The starting design is an 89-residue minibinder that lays three helices against a mostly helical face of its target, a bacteriophage CI repressor helix-turn-helix domain protein from Stappiaceae.

Target sequence: MARLATFFRKRYPTGTAAQVADDLGVSLRTVEGWLGSTPSAPRAAHLVTAIWVYGPEFLSVLLPETPGWLSEAARNAQREKALQDIAELQRMLDQ

Starting design: SEEQLKEYVELVKQVFIEFVGASDEDASVIAEALGLLSYKKSQGETEGLEELNKRLVEIVDKIESNPNLTDEERNELHRQIREIVEEAS

Predicted starting complex, target first:
Amino acid sequence: MARLATFFRKRYPTGTAAQVADDLGVSLRTVEGWLGSTPSAPRAAHLVTAIWVYGPEFLSVLLPETPGWLSEAARNAQREKALQDIAELQRMLDQ
Amino acid sequence: SEEQLKEYVELVKQVFIEFVGASDEDASVIAEALGLLSYKKSQGETEGLEELNKRLVEIVDKIESNPNLTDEERNELHRQIREIVEEAS
């Protein structure tokens, strides 16, 4: 479970629980349980959603080793997210 | 590729076994569907896949939420998951 919390905190250094809850369509309280000092295990349905939403990046964090093609896919997903964030910020500035 | 898909399905299965404690049978059926949907999404396909993933979430929730699920009921839910695989293929 520590790997799960690490992934979420790296992705959202602030407002972590709220942003993850929004991404996955789950309650804030549920995500806070995952991030707590004695973490709750996610339900299977929540993991299905998380794997769907986050994809290779999520798997590469949870599993100790992943094939090179998956590790590359995870890095590409990170780059796409960063570019989307930059584009969104630019749209906000142009308004 | 077909080989990457097989690897991805096995990694997803491992997640459900390790993090949920799912039975081998449950994890295998779930991973086949989710692995296919997630793999296709990673390759840029998105049409209709979100709806299939939502169906998968609902079925998985039913499997997990009912501690008194009979073998017959569980097998029917597995059949519904395999239906998702067929529709996505």

Binder helix 1 runs along a hydrophobic strip, with Tyr8 against target Trp69 and Phe16 against target Ala44, Leu47, Val48 and Ile51. Helices 2 and 3 gather around target Val48 and Trp52, and binder Asp61 and Glu64 form salt bridges with target Arg43. All structures and changes in binding described here are computed, not measured.

## Mutant 1: positions 34 and 38

Think of leucine 34 to methionine with serine 38 to isoleucine as a predicted downgrade to binding. On helix 2, Met34 keeps leucine's contacts with target Val48 and Ile51 and adds Trp52, while Ile38 presses on target Ile51, which serine only grazes. Binder Phe16, however, loses target Leu47 and Ile51, suggesting that the new packing displaces something more useful.

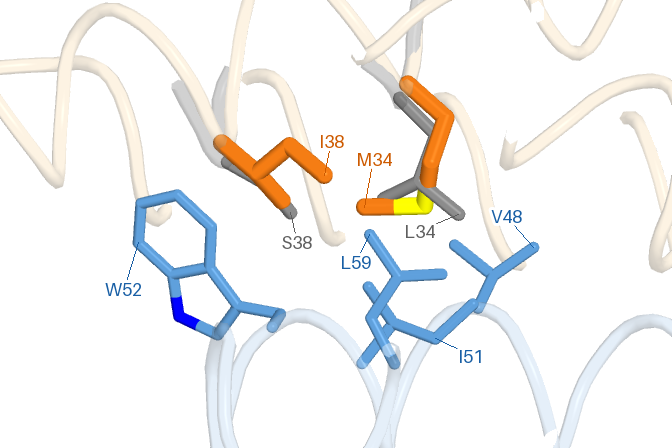
Leucine 34 to methionine and serine 38 to isoleucine, with old side chains gray, new ones orange, and target Val48, Ile51 and Trp52 blue. Only one of the repeated predictions is pictured each time, with dashes for its possible hydrogen bonds; the text counts only contacts that most of the models share.

## Mutant 2: position 64

Glutamate 64 to aspartate, compared with the best design so far, is predicted to roughly preserve affinity. The shorter acid on helix 3 keeps the salt bridge to target Arg43 and the hydrogen bond to the Ala44 backbone, which may be what matters here. Its packing against that arginine disappears, as does the hydrogen bond from binder Ser65. Glutamate stays.

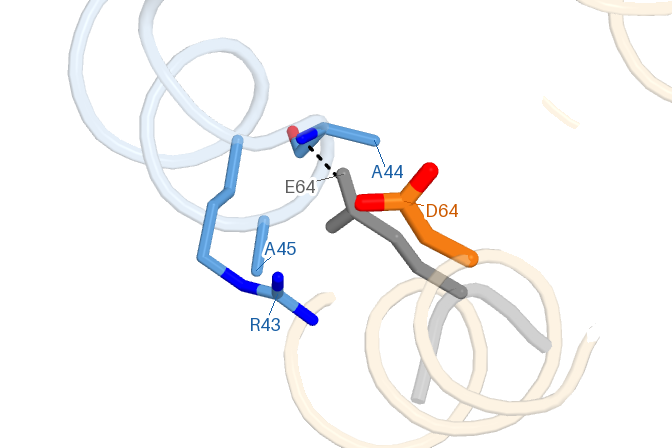
Glutamate 64 to aspartate, beside target Arg43, Ala44 and Ala45.

## Mutant 3: positions 8 and 15

Tyrosine 8 to phenylalanine plus valine 15 to phenylalanine in the binder weakens predicted binding. On helix 1, Phe8 retains tyrosine's contacts with target Leu59, Trp69 and Leu70. Phe15 reaches beyond target Leu62 and Leu63 to Leu47 and Ile51, while binder Phe16 loses target Ala44 and Leu47. The adjacent rings may compete for space, though the missing hydroxyl at position 8 could also matter.

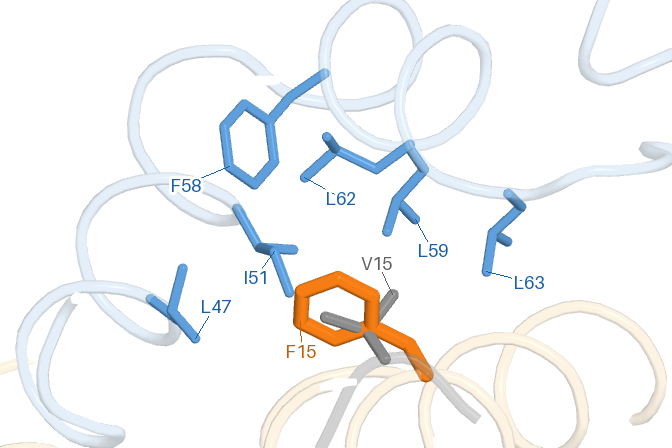
Valine 15 to phenylalanine, among target Leu47, Ile51, Leu62 and Leu63.

## Mutant 4: position 12

With valine 12 to serine, computed binding comes out weaker than for the best design so far. This helix 1 valine only brushes target Ile51 and Leu59, and polar serine brushes just Leu59. Yet binder Tyr8 loses target Leu70, and binder Phe16 loses target Leu47 and Ile51. In this setting, valine may help position its neighbours.

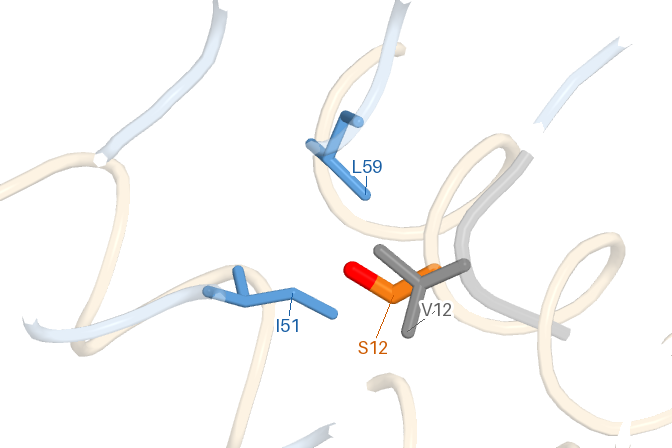
Valine 12 to serine, near target Ile51 and Leu59.

## Mutant 5: positions 38 and 65

Under serine 38 to phenylalanine and serine 65 to arginine, the interface is expected to become weaker. Phe38 reaches target Gly55, Pro56 and Leu59, but binder Phe16 again loses target Leu47 and Ile51. On helix 3, Arg65 replaces a hydrogen bond to target Arg43 with packing that brings like charges together. Crowding, repulsion or both could be responsible.

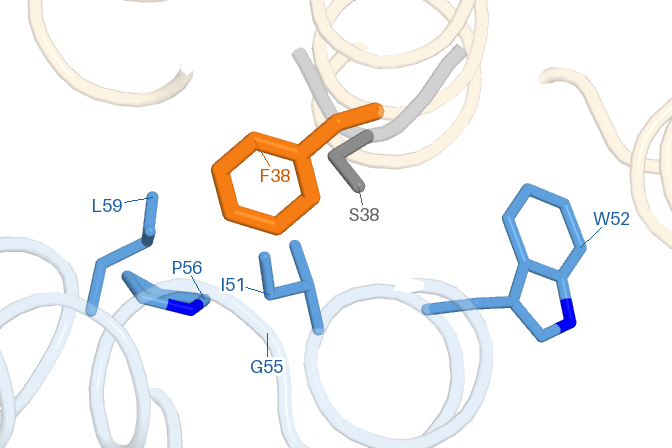
Serine 38 to phenylalanine, with target Ile51, Trp52, Gly55, Pro56 and Leu59.

## Mutant 6: positions 37 and 38

Think of leucine 37 to phenylalanine with serine 38 to glutamate as a step down in predicted binding. Phe37 lies against target Trp52 as leucine does, Glu38 only skims target Gly55 and Pro56, and binder Val15 loses target Leu62. One plausible cost is a charge left without a partner beside a nonpolar surface.

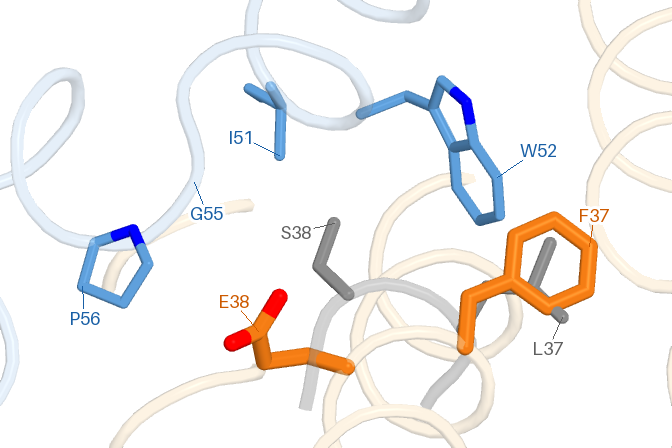
Leucine 37 to phenylalanine and serine 38 to glutamate, near target Ile51, Trp52, Gly55 and Pro56.

## Mutant 7: positions 4 and 20

Glutamine 4 to methionine with valine 20 to alanine, compared with the best design so far, is predicted to enhance affinity. The substitutions lie at opposite ends of helix 1. Met4 offers target Trp69 a less polar partner than glutamine, while Ala20 keeps target Ala44 and gives up Leu47. Binder Glu64 gains a hydrogen bond to the backbone of target Ala45, perhaps because alanine lets this end settle closer. Neither substitution is tested alone, and both are carried forward.

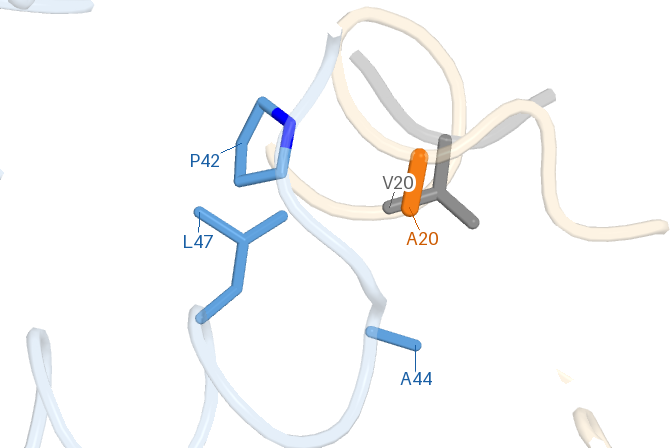
Valine 20 to alanine, beside target Pro42, Ala44 and Leu47.

## Mutant 8: position 34

Leucine 34 to tryptophan in the binder greatly weakens predicted binding. The indole keeps target Val48 and Ile51, adds Leu47 and donates a hydrogen bond to the Val48 backbone. Meanwhile binder Phe16 loses target Ile51, and binder Leu37 loses target Trp52. The ring seems too large, making its own contacts at its neighbours' expense.

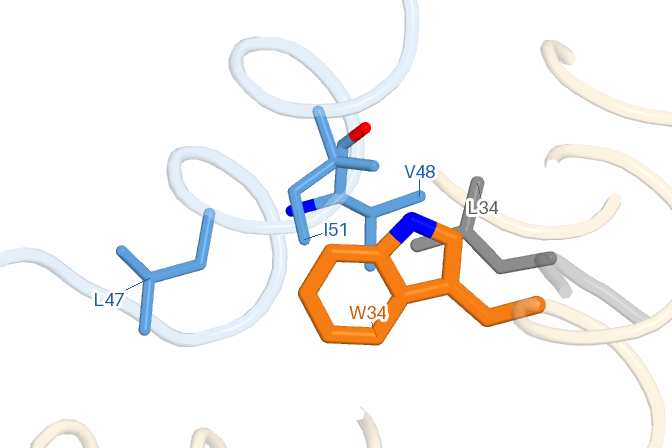
Leucine 34 to tryptophan, against target Leu47, Val48 and Ile51.

## Mutant 9: position 16

With phenylalanine 16 to tryptophan, modelled binding comes out far weaker than for the best design so far. Both rings touch target Ala44, Leu47, Val48 and Ile51. Binder Ala20 loses target Ala44 and binder Glu64 loses its bond to target Ala45, but other contacts form. The contacts alone do not explain so large a drop; the bigger ring may strain a snug site.

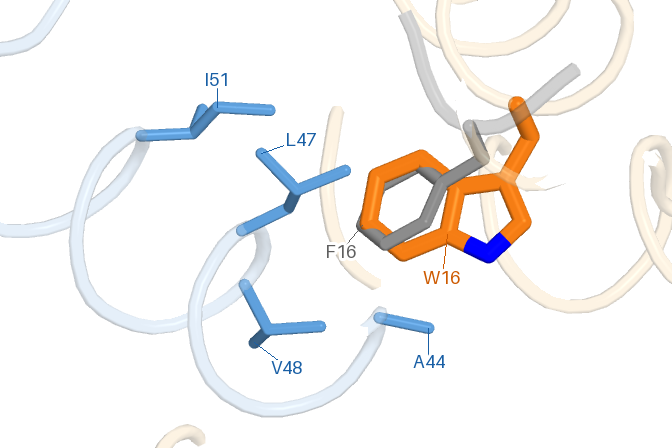
Phenylalanine 16 to tryptophan, among target Ala44, Leu47, Val48 and Ile51.

## Mutant 10: position 16

Under phenylalanine 16 to tyrosine, the interface is predicted to become much weaker. Tyrosine forms hydrogen bonds to the backbone of target Ala44 and Val48, but loses phenylalanine's packing against Val48 and Ile51. Burying a hydroxyl means stripping away its water, a cost these bonds probably fail to repay.

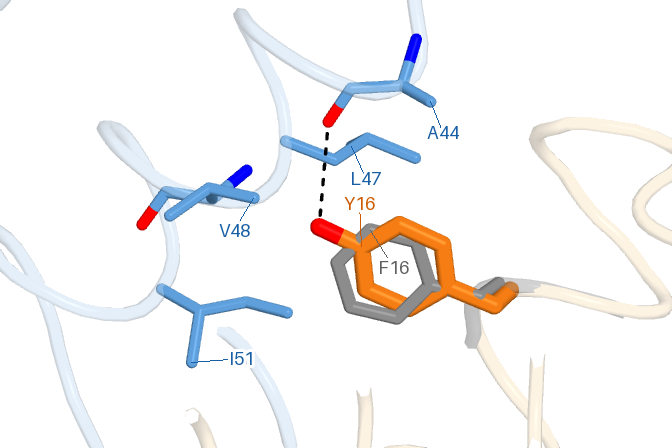
Phenylalanine 16 to tyrosine, among target Ala44, Leu47, Val48 and Ile51.

## Mutant 11: positions 11 and 15

Think of leucine 11 to glycine with valine 15 to isoleucine as a computed downgrade to binding. Leu11 rests on target Leu63 and Pro67, whereas glycine scarcely reaches Leu63. Ile15 keeps target Leu63 but trades Leu47 and Ile51 for Leu59 and Leu62. Glycine removes packing and tends to loosen helices, making it a likely cause, though its effect is not isolated.

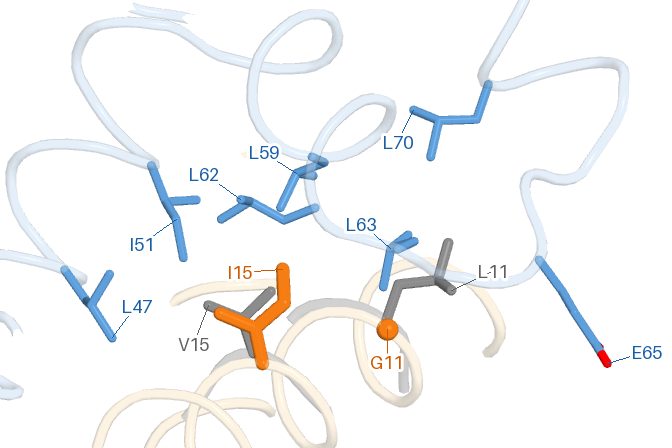
Leucine 11 to glycine and valine 15 to isoleucine, with target Leu47, Ile51, Leu59, Leu62 and Leu63.

## Mutant 12: positions 30 and 60

Isoleucine 30 to valine with valine 60 to tryptophan is predicted to reduce affinity relative to the best design so far. Position 30 on helix 2 remains at the fringe of target Val48, and Trp60 on helix 3 meets target Ala44, Ala45 and Val48 just as valine does. Binder Ser65 loses its hydrogen bond to target Arg43, but the contacts offer no clear explanation.

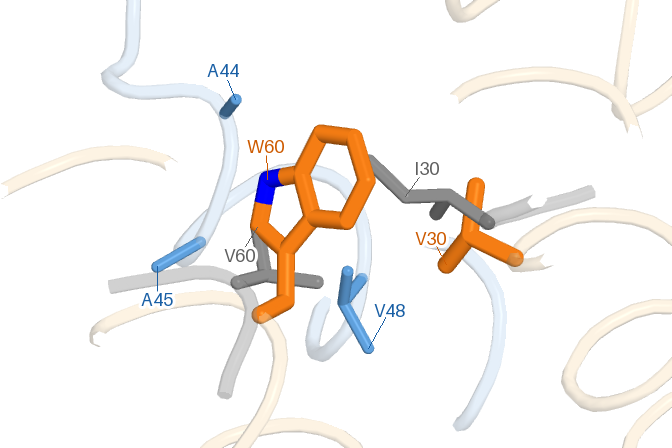
Isoleucine 30 to valine and valine 60 to tryptophan, near target Ala44, Ala45 and Val48.

## Mutant 13: positions 20 and 56

Alanine 20 to phenylalanine plus leucine 56 to tryptophan in the binder sharply weakens modelled binding. Phe20 spreads from target Ala44 onto Pro42, Arg43 and Leu47, while Trp56 on helix 3 keeps leucine's contact with target Val48. Binder Tyr8, Phe16 and Leu34 lose target Leu70, Ile51 and Val48, respectively. Such scattered losses suggest that the added bulk shifts how the binder sits.

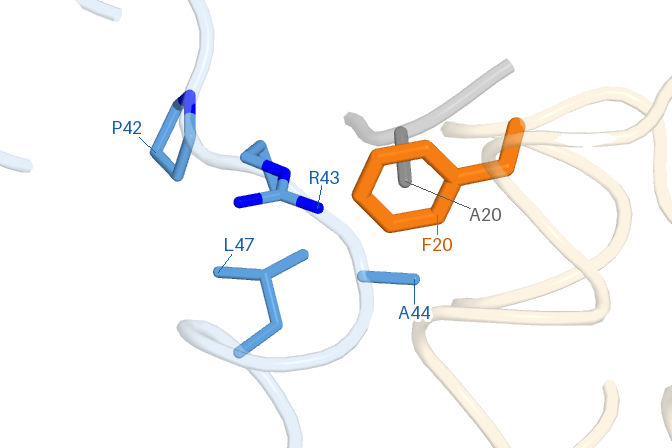
Alanine 20 to phenylalanine, beside target Pro42, Arg43, Ala44 and Leu47.

## Mutant 14: position 19

With phenylalanine 19 to tyrosine, predicted binding comes out stronger than for the best design so far. This helix 1 ring stays against target Met1 and Leu62 and gains a hydrogen bond to the Leu62 backbone. Binder Val12 also settles onto target Leu59. Unlike at position 16, the hydroxyl adds a bond without sacrificing packing, which probably explains the difference. Tyr19 is carried forward.

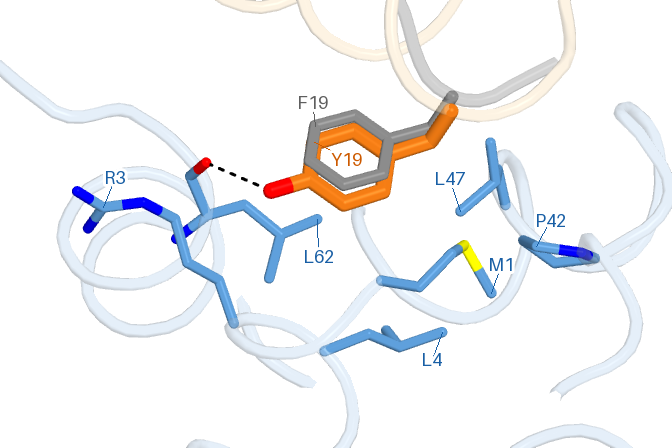
Phenylalanine 19 to tyrosine, with target Met1, Leu4 and Leu62.

## Mutant 15: positions 19 and 53

Under tyrosine 19 to phenylalanine and asparagine 53 to glutamine, the interface is expected to weaken. Phe19 keeps its packing but cannot bond to the backbone of target Leu62. On helix 3, Gln53 lies against target Trp52 as asparagine does. Since this undoes the previous substitution, the lost hydroxyl is the likelier cause.

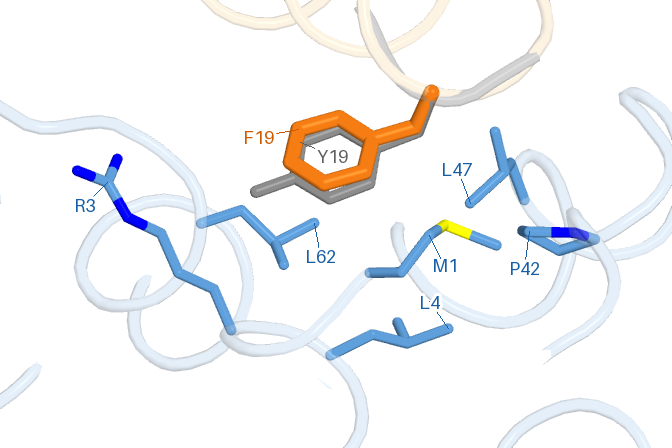
Tyrosine 19 to phenylalanine, with target Met1, Leu4 and Leu62.

## Mutant 16: positions 39 and 65

Think of tyrosine 39 to phenylalanine with serine 65 to tyrosine as about neutral for predicted binding. On helix 2, Tyr39 has no consistent target contact in the best design so far, whereas Phe39 meets target Trp69. Tyr65 keeps serine's hydrogen bond to target Arg43 and adds packing against it. The extra contacts bring no evident benefit, and neither substitution is kept.

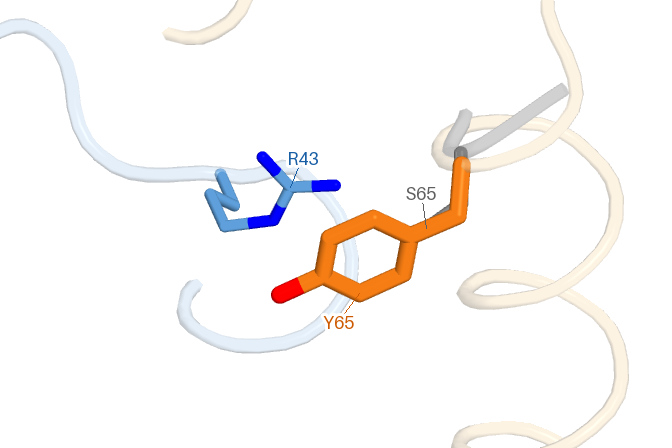
Serine 65 to tyrosine, beside target Arg43.

## Mutant 17: positions 53 and 64

Asparagine 53 to isoleucine with glutamate 64 to aspartate, compared with the best design so far, is predicted to leave affinity about the same. Ile53 still touches target Trp52, and Asp64 keeps the salt bridge to target Arg43 and the bonds to the Ala44 and Ala45 backbone. Binder Ser65 loses its hydrogen bond, as in mutant 2. Either acid appears to serve, and the pair is not carried forward.

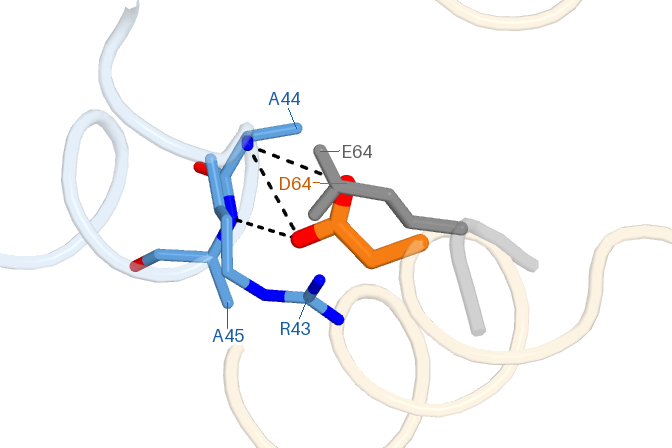
Glutamate 64 to aspartate, near target Arg43, Ala44 and Ala45.

## Mutant 18: positions 12 and 34

Valine 12 to serine plus leucine 34 to alanine in the binder strengthens predicted binding. Both side chains retreat: Ser12 only grazes target Leu59, where valine packs, and Ala34 keeps target Val48 but releases Ile51. Binder Val60 also loses target Val48. In exchange, binder Tyr8, Val15 and Tyr19 gain target Pro56, Leu62 and Leu4, respectively, so the freed room may let helix 1 seat better. Ser12 alone is unfavorable in mutant 4, which suggests that the gain depends on Ala34 or on the changed surroundings. Both substitutions are kept.

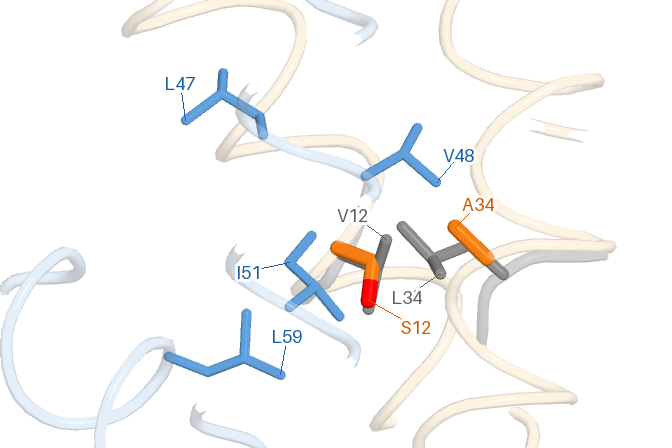
Valine 12 to serine and leucine 34 to alanine, with target Leu47, Val48, Ile51 and Leu59.

## The best design and what the target wants

Mutant 18 is the best design overall, predicted to bind far better than the start, with a confidently modelled interface. It carries Met4, Ser12, Tyr19, Ala20 and Ala34.

Final design: SEEMLKEYVELSKQVFIEYAGASDEDASVIAEAAGLLSYKKSQGETEGLEELNKRLVEIVDKIESNPNLTDEERNELHRQIREIVEEAS

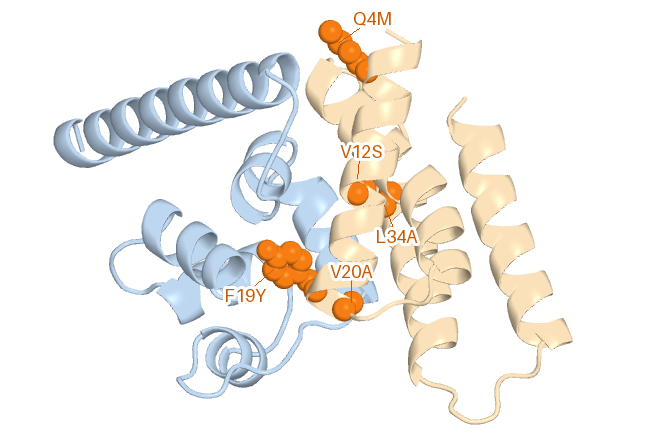
The final complex, with the target pale blue, the binder pale orange and the side chains that differ from the start as orange spheres.

The predictions favor a hydrophobic face on helix 1, centred on phenylalanine at position 16 against target Ala44, Leu47, Val48 and Ile51. Binder Met4, Tyr8, Leu11 and Val15 extend that face across target Trp69, Leu59, Leu63 and Leu62. Position 19 does better with tyrosine, whose hydroxyl reaches the target backbone. Binder Leu37, Lys41, Leu49 and Asn53 surround target Trp52, while acids at 61 and 64 pair with target Arg43, with either glutamate or aspartate serving at 64.

Around this core, the predictions favor small side chains, with alanine at 20 and 34 and serine at 38, although most of that evidence comes from paired substitutions. They disfavor a larger or hydroxyl-bearing ring at 16 and tryptophan at 34. With less certainty, they also argue against glycine at 11, a positive charge at 65 and large rings at 15, 20, 56 and 60. A new contact is seldom predicted to help when it costs Phe16 its packing.